Fitting an antibody to a phosphotransferase IIB subunit

How does an antibody grip a surface where oily side chains, exposed backbone and charged groups sit side by side? It must cover the oily parts while finding partners for the polar groups it buries. That is the problem posed by this target, the lactose/cellobiose-specific IIB subunit of a phosphotransferase system from Coriobacteriales.

Target: MAIRKIMCACGSGLGSSLIVHMNTEEVVKKLGHPEIEVDHTTISDVNPTAADLFVVGADLGDFISNIPDEQKVVLTNILDKNELERKIAAHLS

Starting antibody Fv: VH: QVQLKESGPGILQPSQTLSLTCSFSGFSLDDDDVLISWIRQPSGKGLEWLAHIVLEEYKTYNPSLKSRLKISKDTSNNQVFLKITSVDTADTATYYCVQIDDGYWGQGTSVTVSS VL: DIVLTQSPGSLAVSLGQRATISCRASESSSSSSSNFLHWYQQKPGQPPKLLIYRASKLASGIPDRFSGSGSRTDFTLTINPVEADDVATYYCQQFKGKQITFGAGTKLEIK

Nothing here is measured: every structure and every effect on binding is a model's prediction. Numbering runs sequentially along each chain. Antibody residues are marked heavy-chain or light-chain, and unmarked residues are the target's. Each mutant is built on the current lead, initially the starting design, and compared with it.

Q: Heavy-chain Asp33 rests against Ser12, and heavy-chain Leu35 grazes Leu14, Gly15 and Leu18. Is the heavy-chain D33S/L35G mutant predicted to bind worse than the current lead?

A: Yes, far worse. No reliable complex emerges. Shrinking both side chains may remove support beside the Ser12 loop.

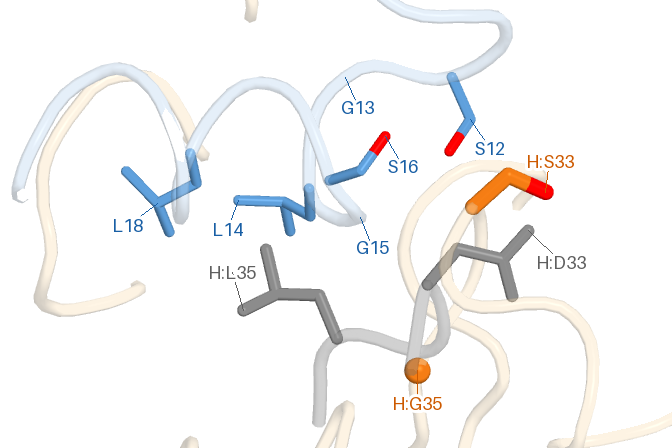
Heavy-chain D33S and L35G near Ser12, Leu14 and Leu18, with old side chains gray, new ones orange and target residues blue. In every panel, a dashed line is a polar contact in that particular model; the discussion ignores those that don't recur across predictions.

Q: Light-chain Arg54 brushes Thr42 and Ser44, while light-chain Phe95 lies against Leu14 and His40. Is light-chain R54D/F95L harmful or helpful to the modelled complex?

A: Neither; it is roughly neutral, and the lead stays. Light-chain Leu95 keeps both partners, suggesting that a nonaromatic hydrophobe can serve here.

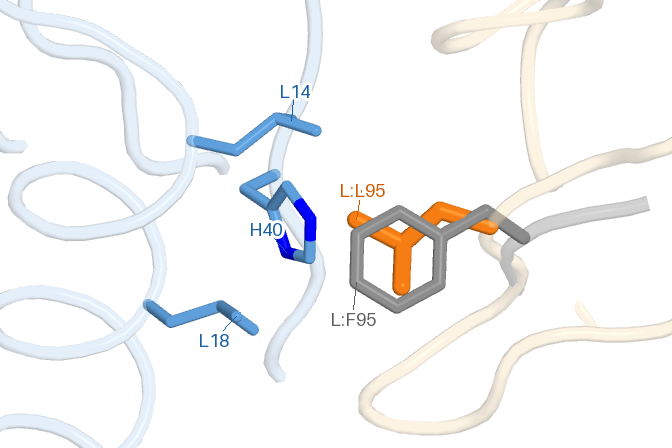
Light-chain F95L with Leu14, Leu18 and His40.

Q: Light-chain Asn35 hydrogen-bonds to Asp45, and light-chain Arg54 skims Thr42 and Ser44. What is the predicted binding consequence of light-chain N35G/R54N?

A: Enhanced binding, so this becomes the current lead. Neither new residue makes much contact, but the backbone of light-chain Ser34 now bonds to Asp45 and heavy-chain Ile100 meets Leu14. Glycine may let the loop settle differently, although either edit could be responsible.

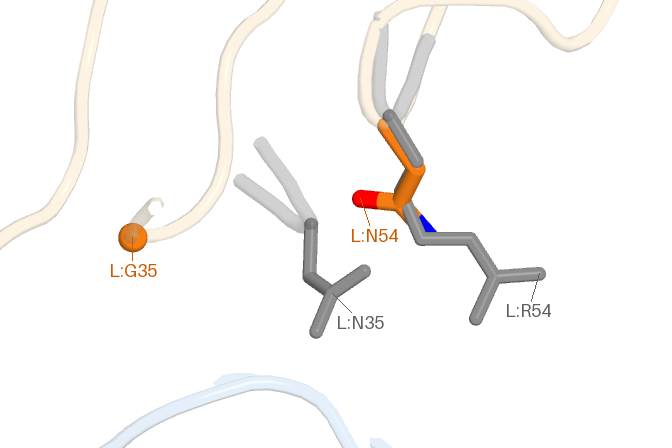
Light-chain N35G and R54N, with the old binder laid onto the new pose.

Q: In this lead, light-chain Ser30 hydrogen-bonds to Glu37, and light-chain Gly97 lightly touches His21, Asp39 and His40. Does light-chain S30A/G97R compromise predicted recognition?

A: No, recognition is about the same, and the lead stays. The Glu37 bond disappears, while light-chain Arg97 bonds to Asp39 through its backbone. These changes may cancel, or both may matter little.

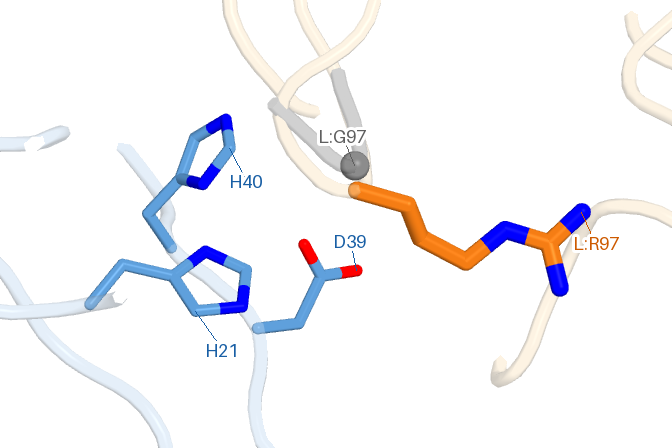
Light-chain G97R with His21, Asp39 and His40.

Q: Light-chain Ser34 bonds to Asp45 through both backbone and side chain, and light-chain Phe95 covers Leu14 and His40. Is the light-chain S34Y/F95D mutant expected to bind worse than the lead?

A: Yes, it is worse. Light-chain Tyr34 only grazes Asp45, and light-chain Asp95 loses His40. Broken hydrogen bonds and a charge against oily Leu14 are both plausible costs.

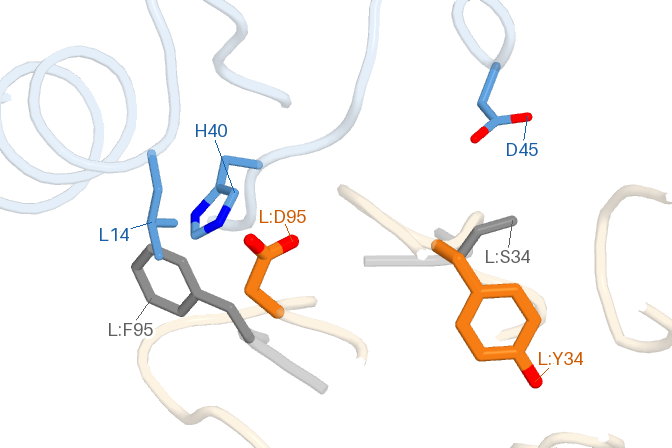
Light-chain F95D and S34Y with Leu14, His40 and Asp45.

Q: Heavy-chain Asp32 brushes Ile19 and Leu79, and heavy-chain Lys59 brushes Met22. Heavy-chain Asp101 contacts Gly13 and bonds to the Leu14 backbone, while light-chain Phe36 spans Leu14, His40, Thr41 and Thr42. Is heavy-chain D32L/K59W/D101H with light-chain F36S predicted to harm or help?

A: It harms. Heavy-chain Leu32 gains Ser16 and Ile19, but heavy-chain His101 drops the backbone bond and light-chain Ser36 makes no lasting contact. Those losses probably outweigh the gain.

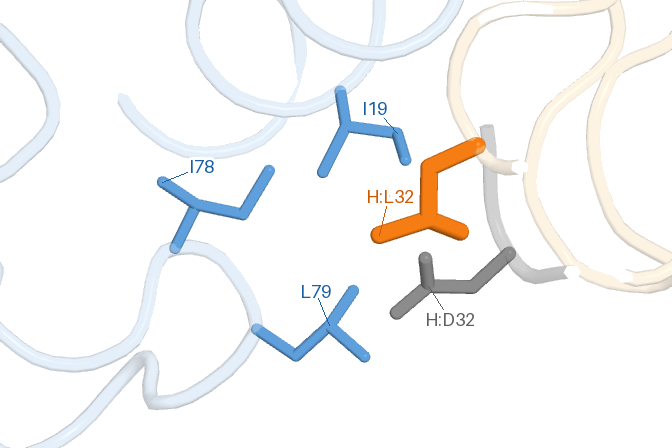
Heavy-chain D32L with Ile19, Ile78 and Leu79.

Q: Heavy-chain Val54 meets Gly15 and Ile19; heavy-chain Tyr58 covers Ile19, Met22 and Leu79 and bonds to Asn23. Light-chain Ser33 touches Met7 and bonds to Asp39 and His40; light-chain Phe95 meets Leu14 and His40. What does heavy-chain V54I/Y58R with light-chain S33L/F95Y do to computed binding?

A: Binding is greatly reduced. Both edited light-chain residues lose their hold. Heavy-chain Arg58 forms a salt bridge with Glu26, but gives up Ile19 and Leu79 and approaches the like charge of Lys81. The new bridge seems a poor trade for so much packing.

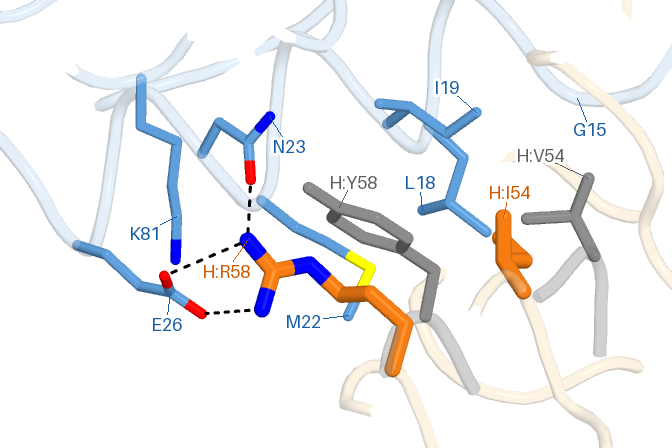
Heavy-chain Y58R and V54I with Ile19, Met22, Asn23, Glu26 and Lys81.

Q: Heavy-chain Asp33 skims Gly15 and Ser16, and heavy-chain Leu55 skims Ile19 and Leu79. Light-chain Ser32 grazes Lys5, Met7 and Ala50, while light-chain Phe36 spans Leu14 and His40 to Thr42. Does heavy-chain D33L/L55P with light-chain S32P/F36L compromise modelled recognition?

A: Yes, recognition suffers. Heavy-chain Leu33 reaches Ile19 and light-chain Pro32 reaches Met7, but heavy-chain Pro55 loses touch and light-chain Leu36 keeps only His40. Leucine may be too small to replace the ring, and prolines may distort the loops.

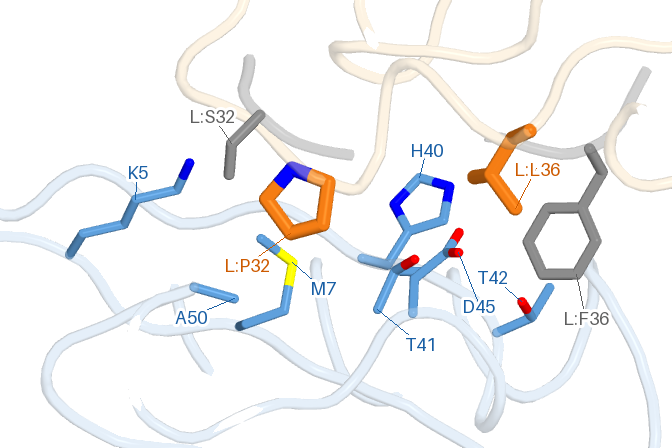
Light-chain F36L and S32P with Met7, His40, Thr41 and Thr42.

Q: Heavy-chain Thr60 brushes Leu18 and Met22. Light-chain Lys98 lies along Leu18 and His21 and forms a salt bridge with Glu25. Is the mutant with heavy-chain T60P and light-chain K98Q a weaker predicted binder than the lead?

A: Yes, it is weaker. Heavy-chain Pro60 sits more firmly on Leu18 and Met22, but light-chain Gln98 offers Glu25 a neutral hydrogen bond. Losing the charge pair is a likely cost, though proline may contribute.

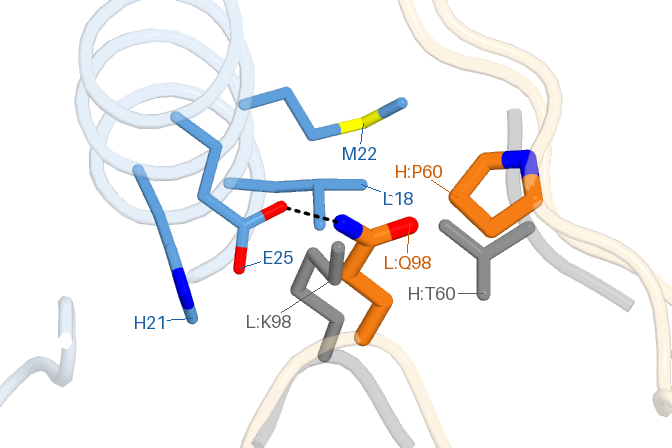
Light-chain K98Q and heavy-chain T60P with Leu18, Met22 and Glu25.

Q: Heavy-chain Asp33 grazes Gly15 and Ser16, and heavy-chain Val54 presses on Gly15 and Ile19. Is heavy-chain D33L/V54N expected to harm or help the complex?

A: It is very harmful, leaving no trustworthy binding arrangement. Asparagine may put an unsatisfied polar group against the hydrophobic helix face, though the leucine could share the blame.

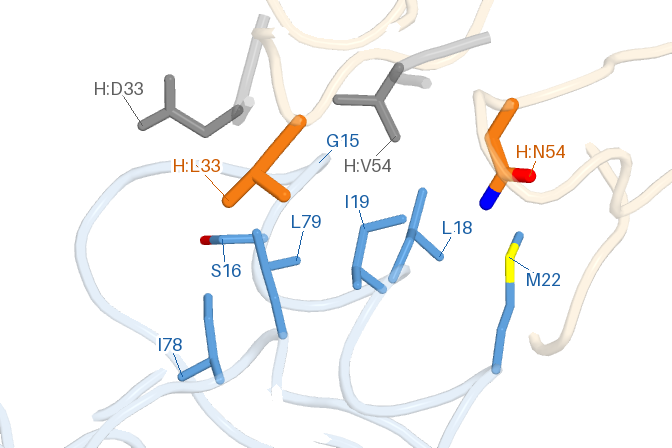
Heavy-chain D33L and V54N with Gly15, Ser16, Leu18 and Ile19.

Q: Heavy-chain Asp33 sits near Gly15 and Ser16, and heavy-chain Asp101 bonds to the Leu14 backbone. Light-chain Ser33 bonds to Asp39 and His40, and light-chain Phe95 covers Leu14 and His40. How does predicted binding respond to heavy-chain D33R/D101Y with light-chain S33T/F95I?

A: It falls sharply, and the antibody cannot be placed with confidence. Bulky replacements for the aspartates may crowd the turn from Ser12 to Ser16, but no edit is isolated.

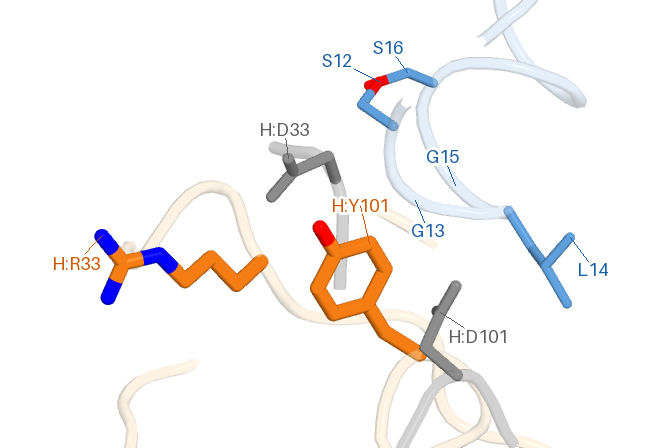
Heavy-chain D101Y and D33R, laid onto the earlier design's pose, beside Ser12 to Ser16.

Q: Heavy-chain Tyr58 covers Ile19, Met22, Asn23 and Leu79, and heavy-chain Asp101 bonds to the Leu14 backbone. Light-chain Ser34 holds Asp45, and light-chain Lys98 pairs with Glu25. Does heavy-chain Y58K/D101E with light-chain S34T/K98R compromise computed recognition?

A: Yes, severely, and no dependable complex is found. Losing the tyrosine ring is one suspect. The other swaps look conservative, but may misplace hydrogen-bonding groups.

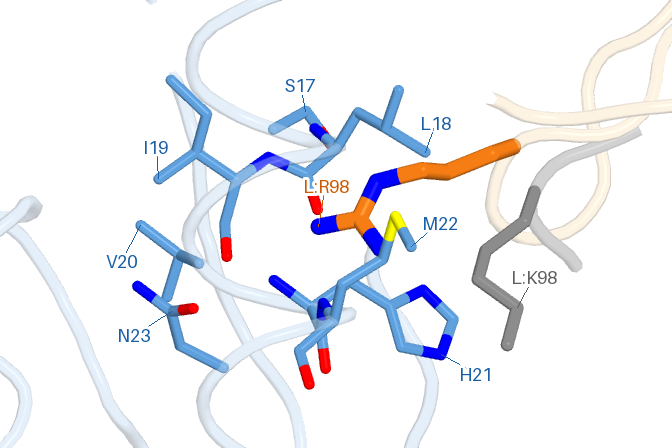
Light-chain K98R, laid onto the earlier design's pose, near Leu18, His21 and Met22.

Q: Heavy-chain Glu57 brushes Met22, and light-chain Ser31 brushes Lys5, Glu37 and Asp39. Is the mutant with heavy-chain E57I and light-chain S31Y predicted to bind worse than the lead?

A: No, it is better and becomes the current lead. Light-chain Tyr31 lies against Asp39, the backbone of light-chain Ser32 bonds to that residue, and heavy-chain Leu55 meets Leu79. The ring may add useful coverage of the target's strands. Heavy-chain Ile57 makes no stable contact, but could help indirectly.

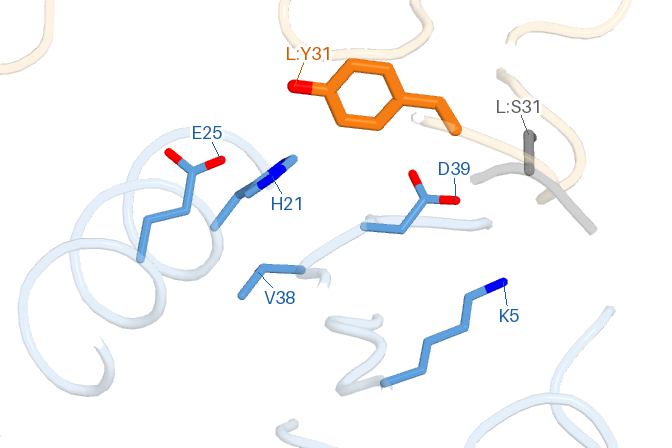
Light-chain S31Y with Lys5, Val38 and Asp39.

Q: Neither heavy-chain Ile36 nor light-chain Leu37 keeps contact with the target. Is heavy-chain I36V with light-chain L37F harmful or helpful in the model?

A: Neither, and the lead stays. The replacements also remain off the interface, which probably explains the tolerance.

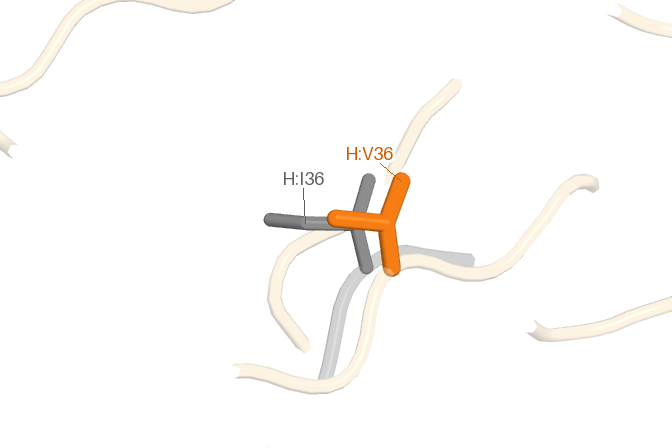
Heavy-chain I36V, with no target residue close enough to draw.

Q: Heavy-chain Ile36 is off the interface, heavy-chain Lys59 grazes Met22, and heavy-chain Ile100 rests on Leu14. Light-chain Ser32 bonds to Lys5 and Asp39. What is the expected binding consequence of heavy-chain I36V/K59I/I100E with light-chain S32A?

A: Enhanced binding, and all these edits pass into the current lead. The new residues make little or no contact, so their own interactions do not explain the gain. Elsewhere, heavy-chain Asp101 adds a bond to the Gly15 backbone, heavy-chain Leu55 meets Ile19, and light-chain Tyr31 meets Lys5, perhaps reflecting better seating.

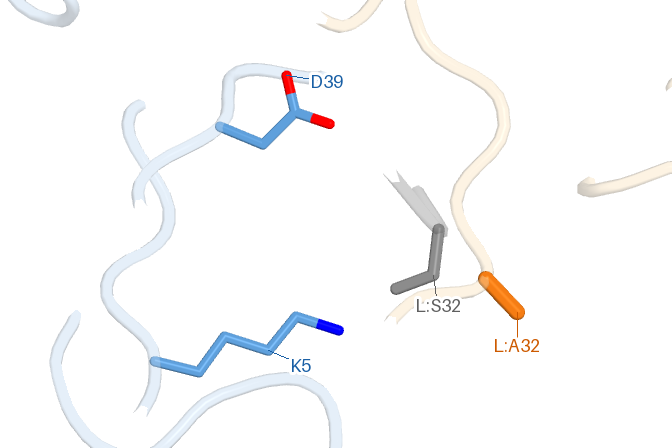
Light-chain S32A with Lys5 and Asp39.

Q: Light-chain Tyr31 lies against Lys5, and the backbone of light-chain Gly35 bonds to Thr41. Does light-chain Y31S/G35S compromise predicted recognition?

A: Yes, recognition is compromised. Light-chain Ser31 bonds to Lys5 and Glu37, and light-chain Ser35 to Thr42 and Asp45, but the ring packing and Thr41 bond vanish. Exposed hydrogen bonds must compete with water and may not repay those losses.

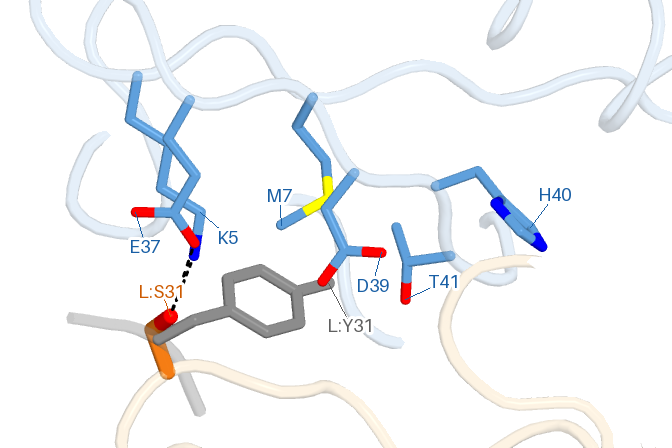
Light-chain Y31S and G35S with Lys5, Glu37, Asp39 and Thr41.

The best design overall is therefore the remaining lead, carrying heavy-chain I36V, E57I, K59I and I100E and light-chain S31Y, S32A, N35G and R54N. It is predicted to bind far better than the start, with a confidently modelled interface.

Final design: VH: QVQLKESGPGILQPSQTLSLTCSFSGFSLDDDDVLVSWIRQPSGKGLEWLAHIVLEIYITYNPSLKSRLKISKDTSNNQVFLKITSVDTADTATYYCVQEDDGYWGQGTSVTVSS VL: DIVLTQSPGSLAVSLGQRATISCRASESSSYASSGFLHWYQQKPGQPPKLLIYNASKLASGIPDRFSGSGSRTDFTLTINPVEADDVATYYCQQFKGKQITFGAGTKLEIK

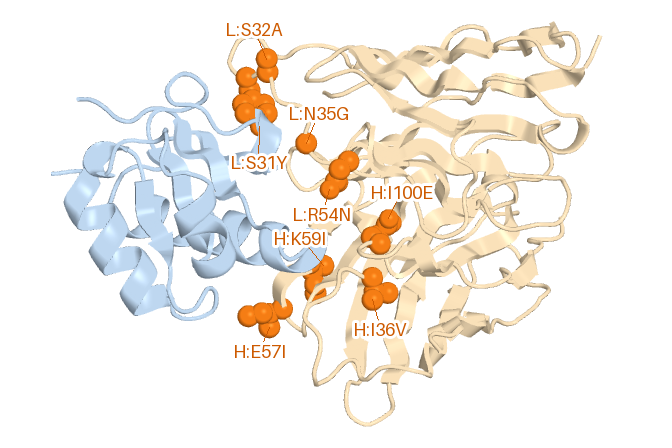
The final complex, target pale blue and binder pale orange, with side chains that differ from the start as orange spheres.

What does this target want? Because edits always come in groups, each preference is an inference. The predictions favor hydrophobic cover over Leu14, Leu18, Ile19 and Met22, supplied by heavy-chain Leu35, Val54, Leu55 and Tyr58, a broad ring at light-chain 36, and phenylalanine or leucine at light-chain 95.

Around that core they favor precisely placed polar groups: heavy-chain Asp101 at the Leu14 and Gly15 backbone, the hydroxyl of heavy-chain Tyr58 at Asn23, light-chain Ser34 at Asp45, and light-chain Lys98 at Glu25. They also favor keeping heavy-chain Asp33, with tyrosine at light-chain 31 and glycine at light-chain 35.

They disfavor shrinking light-chain Phe36, putting polar or charged replacements at heavy-chain 54 and 58 or light-chain 95, enlarging heavy-chain Asp101, and trading packing for extra hydrogen bonds at the rim.